Side-chain swaps in a nanobody against a recombinase domain

Our target is a resolvase/invertase-type recombinase catalytic domain-containing protein from Bacillota: METSKVFIYCRVLSEEARSLLEYQEDVLREYADILDIEVFAVAREIGSGKHFGSRGMEKLIYYVVNEKVNLIFVYDKTRICIYDELFAEFKMLCDKHDVLIVTMDELKLLYDKNLFLGHDE

Our binder starts as this nanobody, numbered sequentially rather than by an antibody scheme: DVQLVESGGGLVQAGGSLRLSCAASGFTYSAIQWYWGRQAPGKGREWVSGITGRRGRTAYAKSVKGRFTISRDNAKNTLYLQMNNLKPEDTALYYCARLELFRPLREYWGQGTQVTVSS

In silico complex, binder last:
């Protein structure tokens, strides 16, 4: 039986926003810890989100295609790509390899629905 | 077909013990988290206890802490609840659930096993 392994992917537009990279990673790592999910890999990058040619995105795609992870945590879908059509192509690739993309909002929704261990007494 | 099947319920006198089991089948991935919940007649669902799949961290509702013990056997894909010092207020339908890597990330529920505690 396969275990859950997550790739955390973080991206911001410019160097001035580097502290938001740290914030994205810190919050997503906190959810992975609460869920008891192994953080298998992380990529942090500065880029526009307009294409998949960046070093961090190439690493993410490599991990997806080689099925090294089965979860991706991102702050929101635009971290992957700002264009809906390109995001849909990435999602199709993930679906092909049984990799689930989970956003911060989806993680918070699960948390608010009392689905995490020890939530809301 | 994925399935969660609870067993081990029954009628017991106050102060007694029962051990519940929940057998999972048909799942591709190991559970992220497991839970026991219960629902008494005319009341909403109450979270009772949970355990994480990987490291086995546990948590308990205040009403059962010290009396109930959750455990799991990852090799048998089975969740357990040891219930000691049972009280009439523990009377409920007990069900297991697991947070599972499906699409989307979702919770699966069993149908439950009845526990009835007489005074």
């Amino acid at each position: 039986m396969e275990t859950s392994k997550v790739f955390i992917y973080c991206r911001v537009l410019s160097e001035e926003a580097r502290s938001l990279l740290e914030y994205q990673e810190d919050v997503l790592r906190e959810y992975a810890d609460i869920l008891d999910i192994e953080v298998f890999a992380v990529a942090r990058e500065i880029g526009s989100g307009k294409h998949f040619g960046s070093r961090g995105m190439e690493k993410l795609i490599y991990y997806v295609v080689n099925e090294k992870v089965n979860l991706i945590f991102v702050y929101d879908k635009t971290r992957i790509c700002i264009y809906d059509e390109l995001f849909a192509e990435f999602k199709m690739l993930c679906d092909k390899h049984d990799v689930l993309i989970v956003t911060m909002d989806e993680l918070k929704l699960l948390y608010d629905k009392n689905l995490f261990l020890g939530h809301d007494e | 077909d994925v399935q969660l099947v609870e067993s081990g319920g029954g009628l017991v006198q106050a102060g007694g013990s029962l051990r519940l089991s929940c057998a999972a089948s048909g799942f591709t991935y190991s559970a992220i988290q497991w839970y026991w919940g219960r629902q008494a007649p005319g009341k909403g669902r109450e979270w009772v206890s949970g355990i994480t799949g990987r490291r086995g961290r546990t948590a308990y509702a205040k009403s059962v802490k010290g009396r109930f013990t959750i455990s799991r056997d990852n090799a048998k894909n089975t969740l357990y609840l040891q219930m000691n010092n049972l009280k009439p207020e523990d009377t409920a339908l007990y069900y297991c659930a697991r947070l599972e890597l499906f699409r989307p990330l979702r919770e699966y529920w069993g149908q439950g096993t009845q526990v009835t505690v007489s005074s």

Every structure and outcome here is a computed prediction, and nothing has been measured.

When introduced into the starting nanobody, T28Y and I32F in CDR1 and T52W in CDR2 are predicted to impair binding severely. Beforehand, the binder's Thr28 grazes the target's N-terminus, Ile32 rests on target Leu35 and Ile37, and Thr52 hydrogen-bonds to target Asp36. Afterward, the nanobody cannot be placed reliably. The aromatic rings may be too bulky, though we cannot blame any one. The starting design remains the template, the best so far, on which we build.

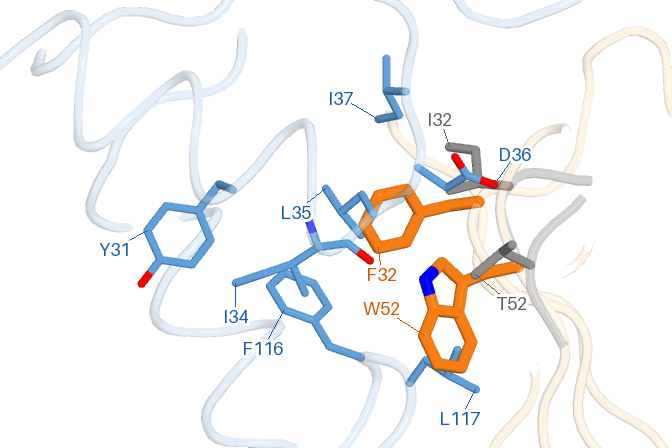
I32F and T52W are laid onto the earlier pose near target Leu35, Asp36 and Ile37, with old side chains gray, new ones orange and target residues blue. Dashes in these pictures mark polar contacts in a single prediction; a bond that most other predictions lack is treated as absent in the text.

Next we evaluate Q33G with R57K, and the predicted effect on binding is unfavorable. The binder's Gln33 hydrogen-bonds to the target backbone at Ile34 and Leu117 and lies against Phe116, which glycine only brushes. Binder Lys57 keeps arginine's bond to the backbone of target Asp33 but loses the one to Ile34. These lost contacts plausibly account for the drop.

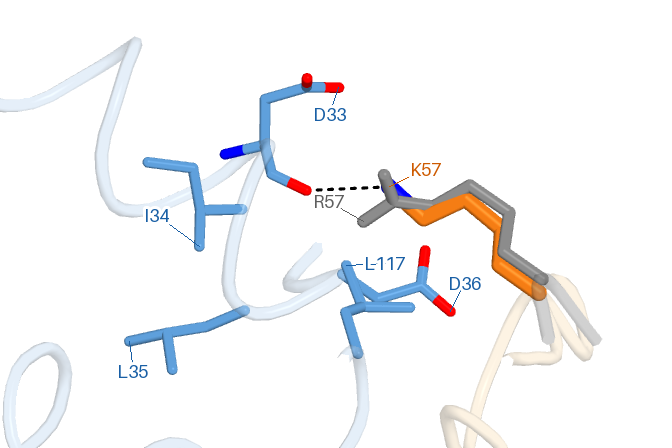
R57K is shown with target Asp33, Ile34 and Asp36.

With the template as the baseline, Y29K, R55N and G56N lower the predicted affinity. Binder position 29 trades contact with target Glu2 and Asn70 for a salt bridge to Asp98, while position 56 stays peripheral. Binder Asn55 still hydrogen-bonds to target Asp36, but cannot form arginine's salt bridges to Asp33 and Asp36. Removing a positive charge beside this acidic patch may be costly.

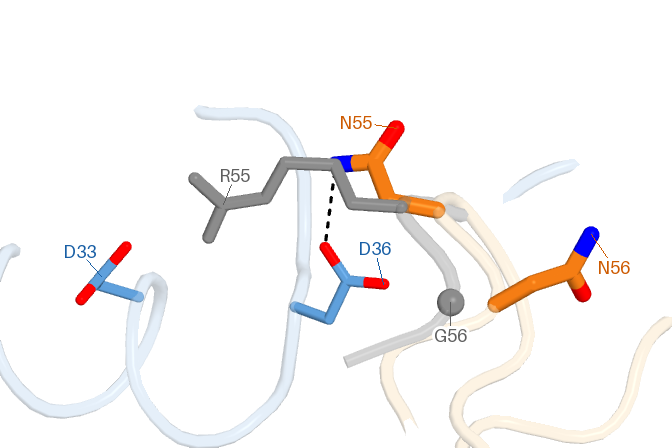
R55N and G56N appear beside target Asp33 and Asp36.

The modelled outcome of Q33I with L105I is an improvement in target engagement. The binder's Ile33 gives up glutamine's hydrogen bonds but stays against target Phe116. In CDR3, Ile105 reaches target Leu100 and Val102 as well as leucine's partner, Leu110. A better hydrophobic fit may outweigh the lost bonds, and both swaps enter the template.

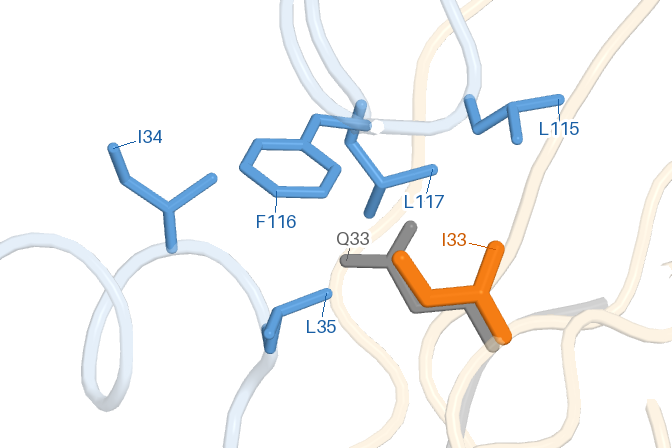
Q33I is shown with target Ile34, Phe116 and Leu117.

We flag Y29W with E107F for a possible loss of predicted affinity. The binder's Trp29 meets the same target residues as tyrosine, Glu2 and Asn70. Its Phe107 keeps glutamate's contact with target Leu115 and adds Leu110 and Lys113. The contacts do not explain the plainly poorer result, and the template stays.

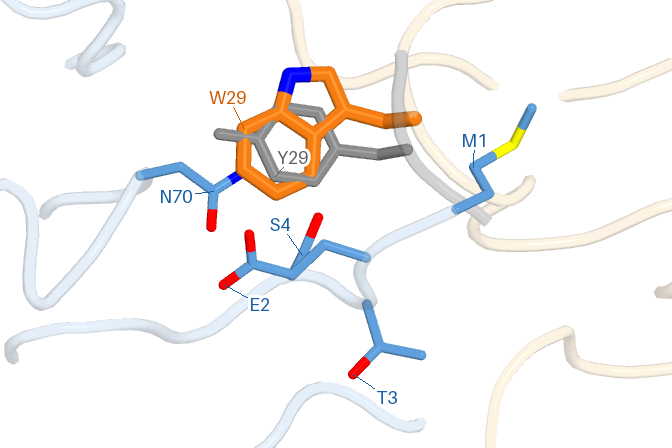
Y29W appears with target Glu2 and Asn70.

The Y29K, I32V mutant is expected to bind more avidly than the template. Binder Lys29 only skims the target's N-terminus, and Val32 keeps target Ile37 while letting go of Leu35. Meanwhile, backbone hydrogen bonds appear from binder Thr28 to target Glu2, and from binder Leu101 to target Ser4 and Asn70. Perhaps the loops settle more comfortably. We carry both swaps forward.

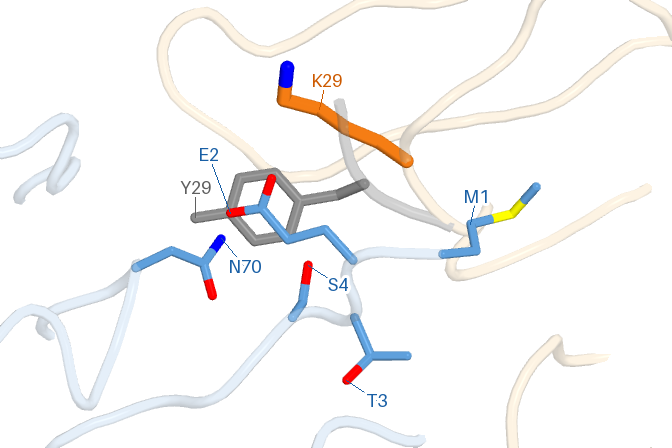
Y29K is shown with target Met1, Glu2 and Asn70.

Introduced into this new template, T28K, L101H and R103K greatly impair predicted binding. In the template, besides the backbone bonds just described, Leu101 sits against target Leu71, and Arg103 forms salt bridges with target Asp95 and Asp98. The variant has no dependable pose. Polar histidine may suit that leucine poorly, and lysine may not span the acids as arginine does.

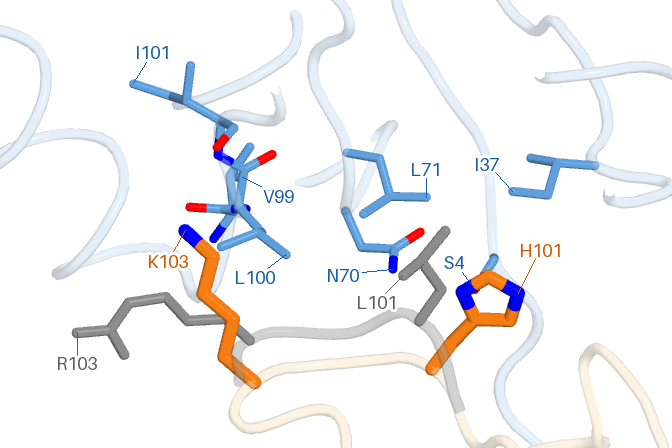
R103K and L101H are laid onto the earlier pose near target Asn70, Leu71 and Leu100.

We then evaluate K29S with V32T, and the computed call on binding is strongly unfavorable. Binder position 29 remains marginal, and Thr32 still touches target Ile37, but the backbone bonds from binder Thr28 to target Glu2 and binder Leu101 to target Ser4 disappear. Threonine resembles valine in shape, so its hydroxyl beside a hydrophobic residue may contribute.

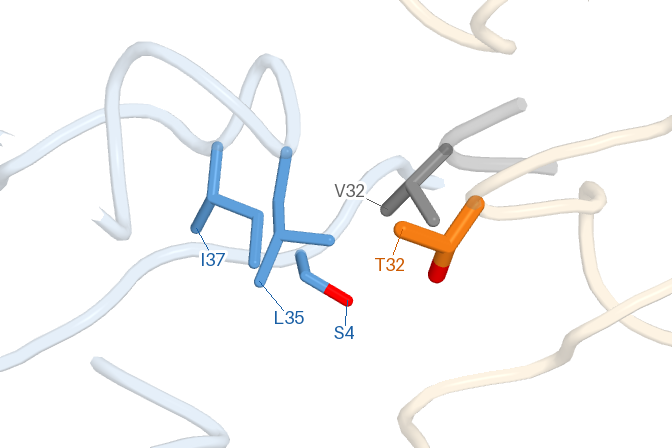
V32T appears with target Ser4, Leu35 and Ile37.

Against the template, R54K with F102T sharply lowers predicted affinity. The binder's Arg54 holds target Asp36 through hydrogen bonds and a salt bridge and also touches Glu38, whereas lysine merely leans on Asp36. Binder Phe102 covers target Glu2, Thr3, Ser4 and Asn70, whereas threonine just grazes Leu100. Either loss could matter, but notice that keeping a charge does not guarantee keeping its interactions.

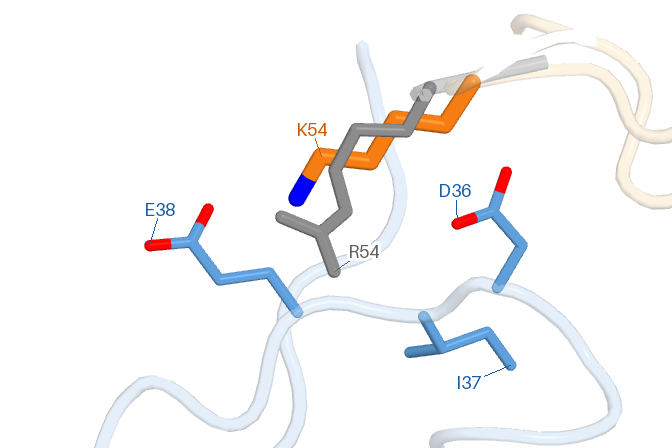
R54K is shown with target Asp36, Ile37 and Glu38.

For K29M, I33V and G53K, the predicted outcome is a loss of engagement. The binder's shorter Val33 only brushes target Phe116, where isoleucine sits firmly. Its Met29 and Lys53 make glancing contacts, as their predecessors do, and the backbone pairing of CDR1 with target Glu2 is lost. That loop seems to loosen.

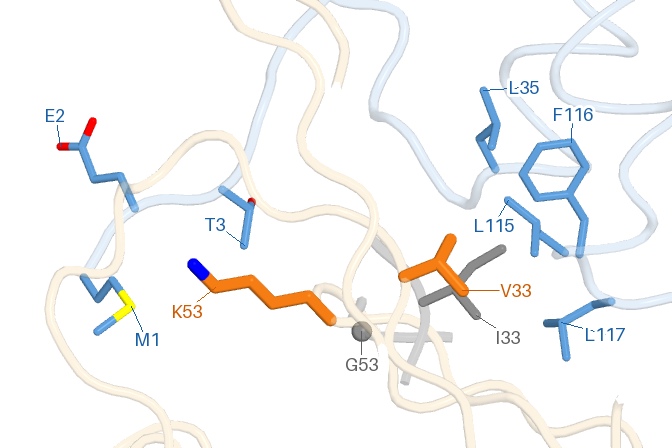
I33V and G53K appear with target Glu2, Thr3, Leu35 and Phe116.

The flag on R54N with L101Y is a possible large loss of predicted affinity. This step replaces the arginine that grips target Asp36 and the leucine that meets target Leu71, and no trustworthy pose emerges. Lost charge, crowding by tyrosine, or both could be responsible.

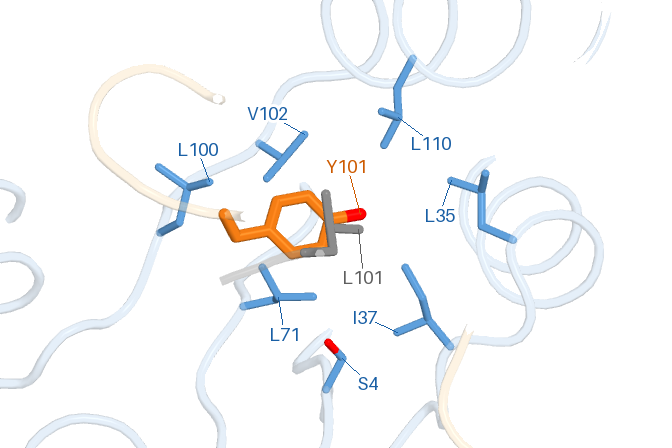
L101Y is shown among target Ile37, Leu71 and Leu100.

The I33G, G53E, E100D mutant is expected to bind less avidly than the template. Binder Gly33 gives up most of the contact with target Phe116, and CDR1 again loses its backbone bonds to target Glu2. Binder position 53 loses its faint contact with target Asp36, perhaps through charge repulsion, while position 100 has no stable partner before or after.

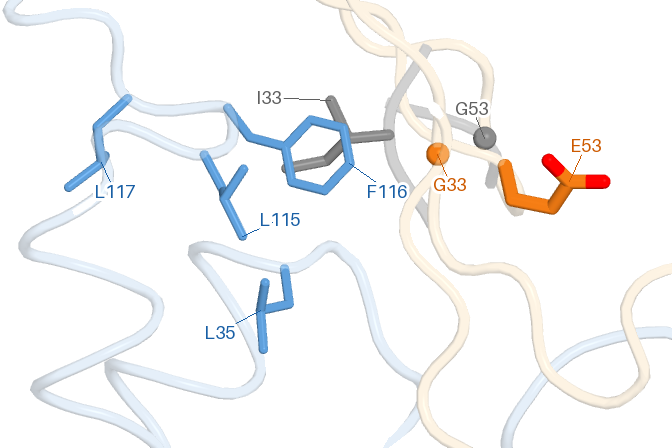
I33G and G53E appear with target Leu35, Phe116 and Leu117.

When introduced together, K29Y, P104T and E107M improve predicted binding. The binder's restored Tyr29 spreads over target Glu2, Thr3, Ser4 and Asn70, where lysine hardly engages. Its Thr104 grazes target Leu100, while proline has no steady partner. Binder Met107 settles on target Leu115 more fully than glutamate, and binder Tyr35 regains its bond to that leucine's backbone. Better packing plausibly offsets some backbone bonds lost elsewhere, and this becomes the template.

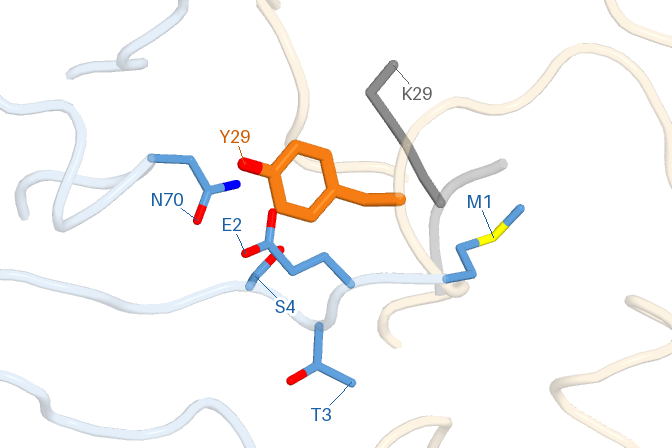
K29Y is shown with target Glu2, Thr3, Ser4 and Asn70.

Evaluating T52N with T104V gives a strongly unfavorable binding prediction. Binder Asn52 still touches target Asp36 and Leu117 but lacks threonine's hydrogen bond to Asp36. Binder Val104, like threonine, only skims target Leu100, and the bond from binder Tyr35 to target Leu115 goes. The missing hydrogen bonds are a likely cause.

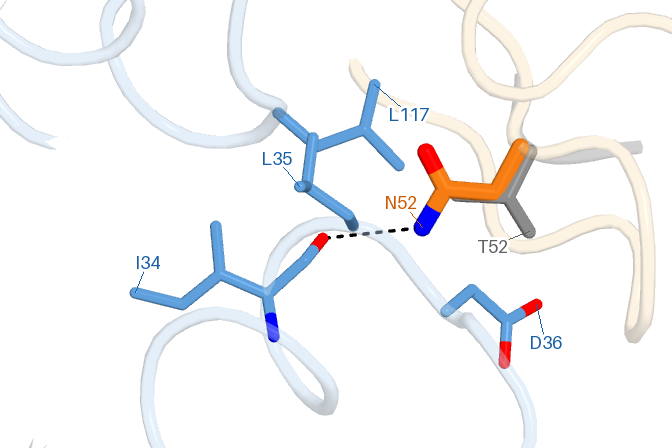
T52N appears with target Asp36 and Leu117.

Relative to the template, I51M with E100D raises predicted affinity. Either way, binder position 51 only brushes target Leu117 and position 100 has no lasting target contact. Binder Arg103 gains packing against target Asp98, while binder Ile33 loses it against target Phe116. The contacts offer no clear explanation, but both swaps join the template.

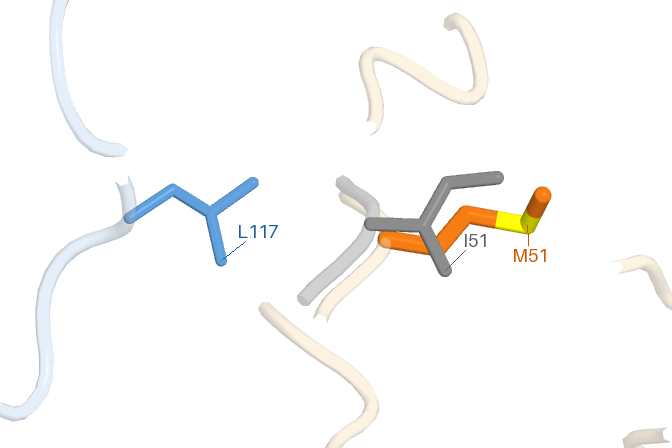
I51M is shown beside target Leu117.

The computed outcome of S30Y with I105Y is a large loss of engagement. Binder Tyr30 keeps the backbone pairing with target Glu2 and touches more of the N-terminus, but loses serine's side-chain hydrogen bond to Glu2. Binder Tyr105 meets target Glu106 and Leu110, just as isoleucine now does. The lost bond or the added bulk may be at fault.

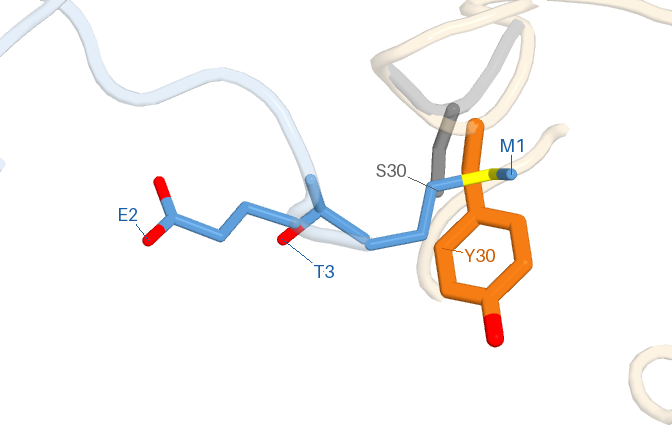
S30Y appears with target Met1, Glu2 and Thr3.

We flag I33L with R57L for a possible drop in predicted affinity. Binder Leu33 extends isoleucine's contact with target Leu117 to Leu35 and Phe116, but binder Leu57 cannot make arginine's hydrogen bond to the backbone of target Ile34. That may explain why the pair fares plainly worse, and we keep neither.

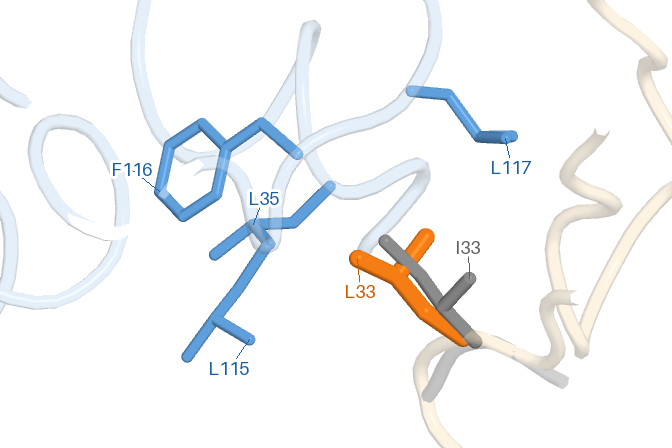
I33L is shown with target Leu35, Phe116 and Leu117.

The best design therefore carries I32V, Q33I, I51M, E100D, P104T, L105I and E107M. It has a confidently modelled interface and is predicted to be far better than the start: DVQLVESGGGLVQAGGSLRLSCAASGFTYSAVIWYWGRQAPGKGREWVSGMTGRRGRTAYAKSVKGRFTISRDNAKNTLYLQMNNLKPEDTALYYCARLDLFRTIRMYWGQGTQVTVSS

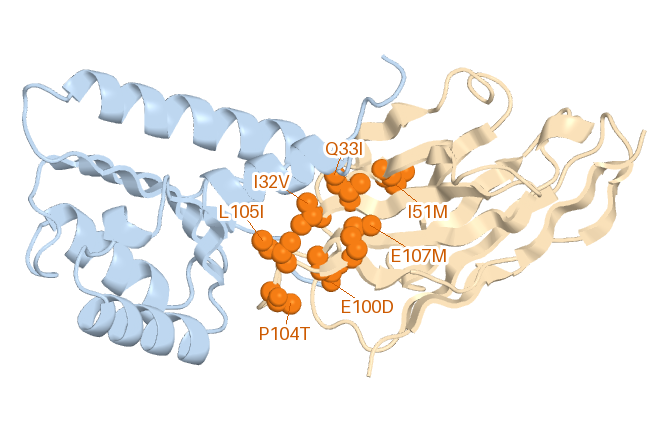
The final complex shows the target in pale blue and the binder in pale orange, with side chains that differ from the start as orange spheres.

So what does this target want? Around its Asp36, the predictions favor hydrogen bonding and positive charge from the binder's Thr52, Arg54 and Arg55, with Arg57 bonding to the backbone nearby. Binder Arg103 answers another target acid, Asp98. Along the target's N-terminus, they favor a small Ser30 that can hydrogen-bond, with Tyr29 beside it, although lysine at 29 also appears in an improved design.

Elsewhere they favor moderately sized hydrophobic side chains: binder Val32 on target Leu35 and Ile37, Ile33 on target Leu117, Leu101 on target Leu71, Ile105 on target Leu110, and Met107, alongside Tyr35, on target Leu115. They disfavor designs that replace those arginines, cut position 33 to glycine, make position 32 polar, or add aromatic rings at 30, 32, 52, 101, 105 or 107. Because the swaps always come in groups, each single-position preference remains an inference.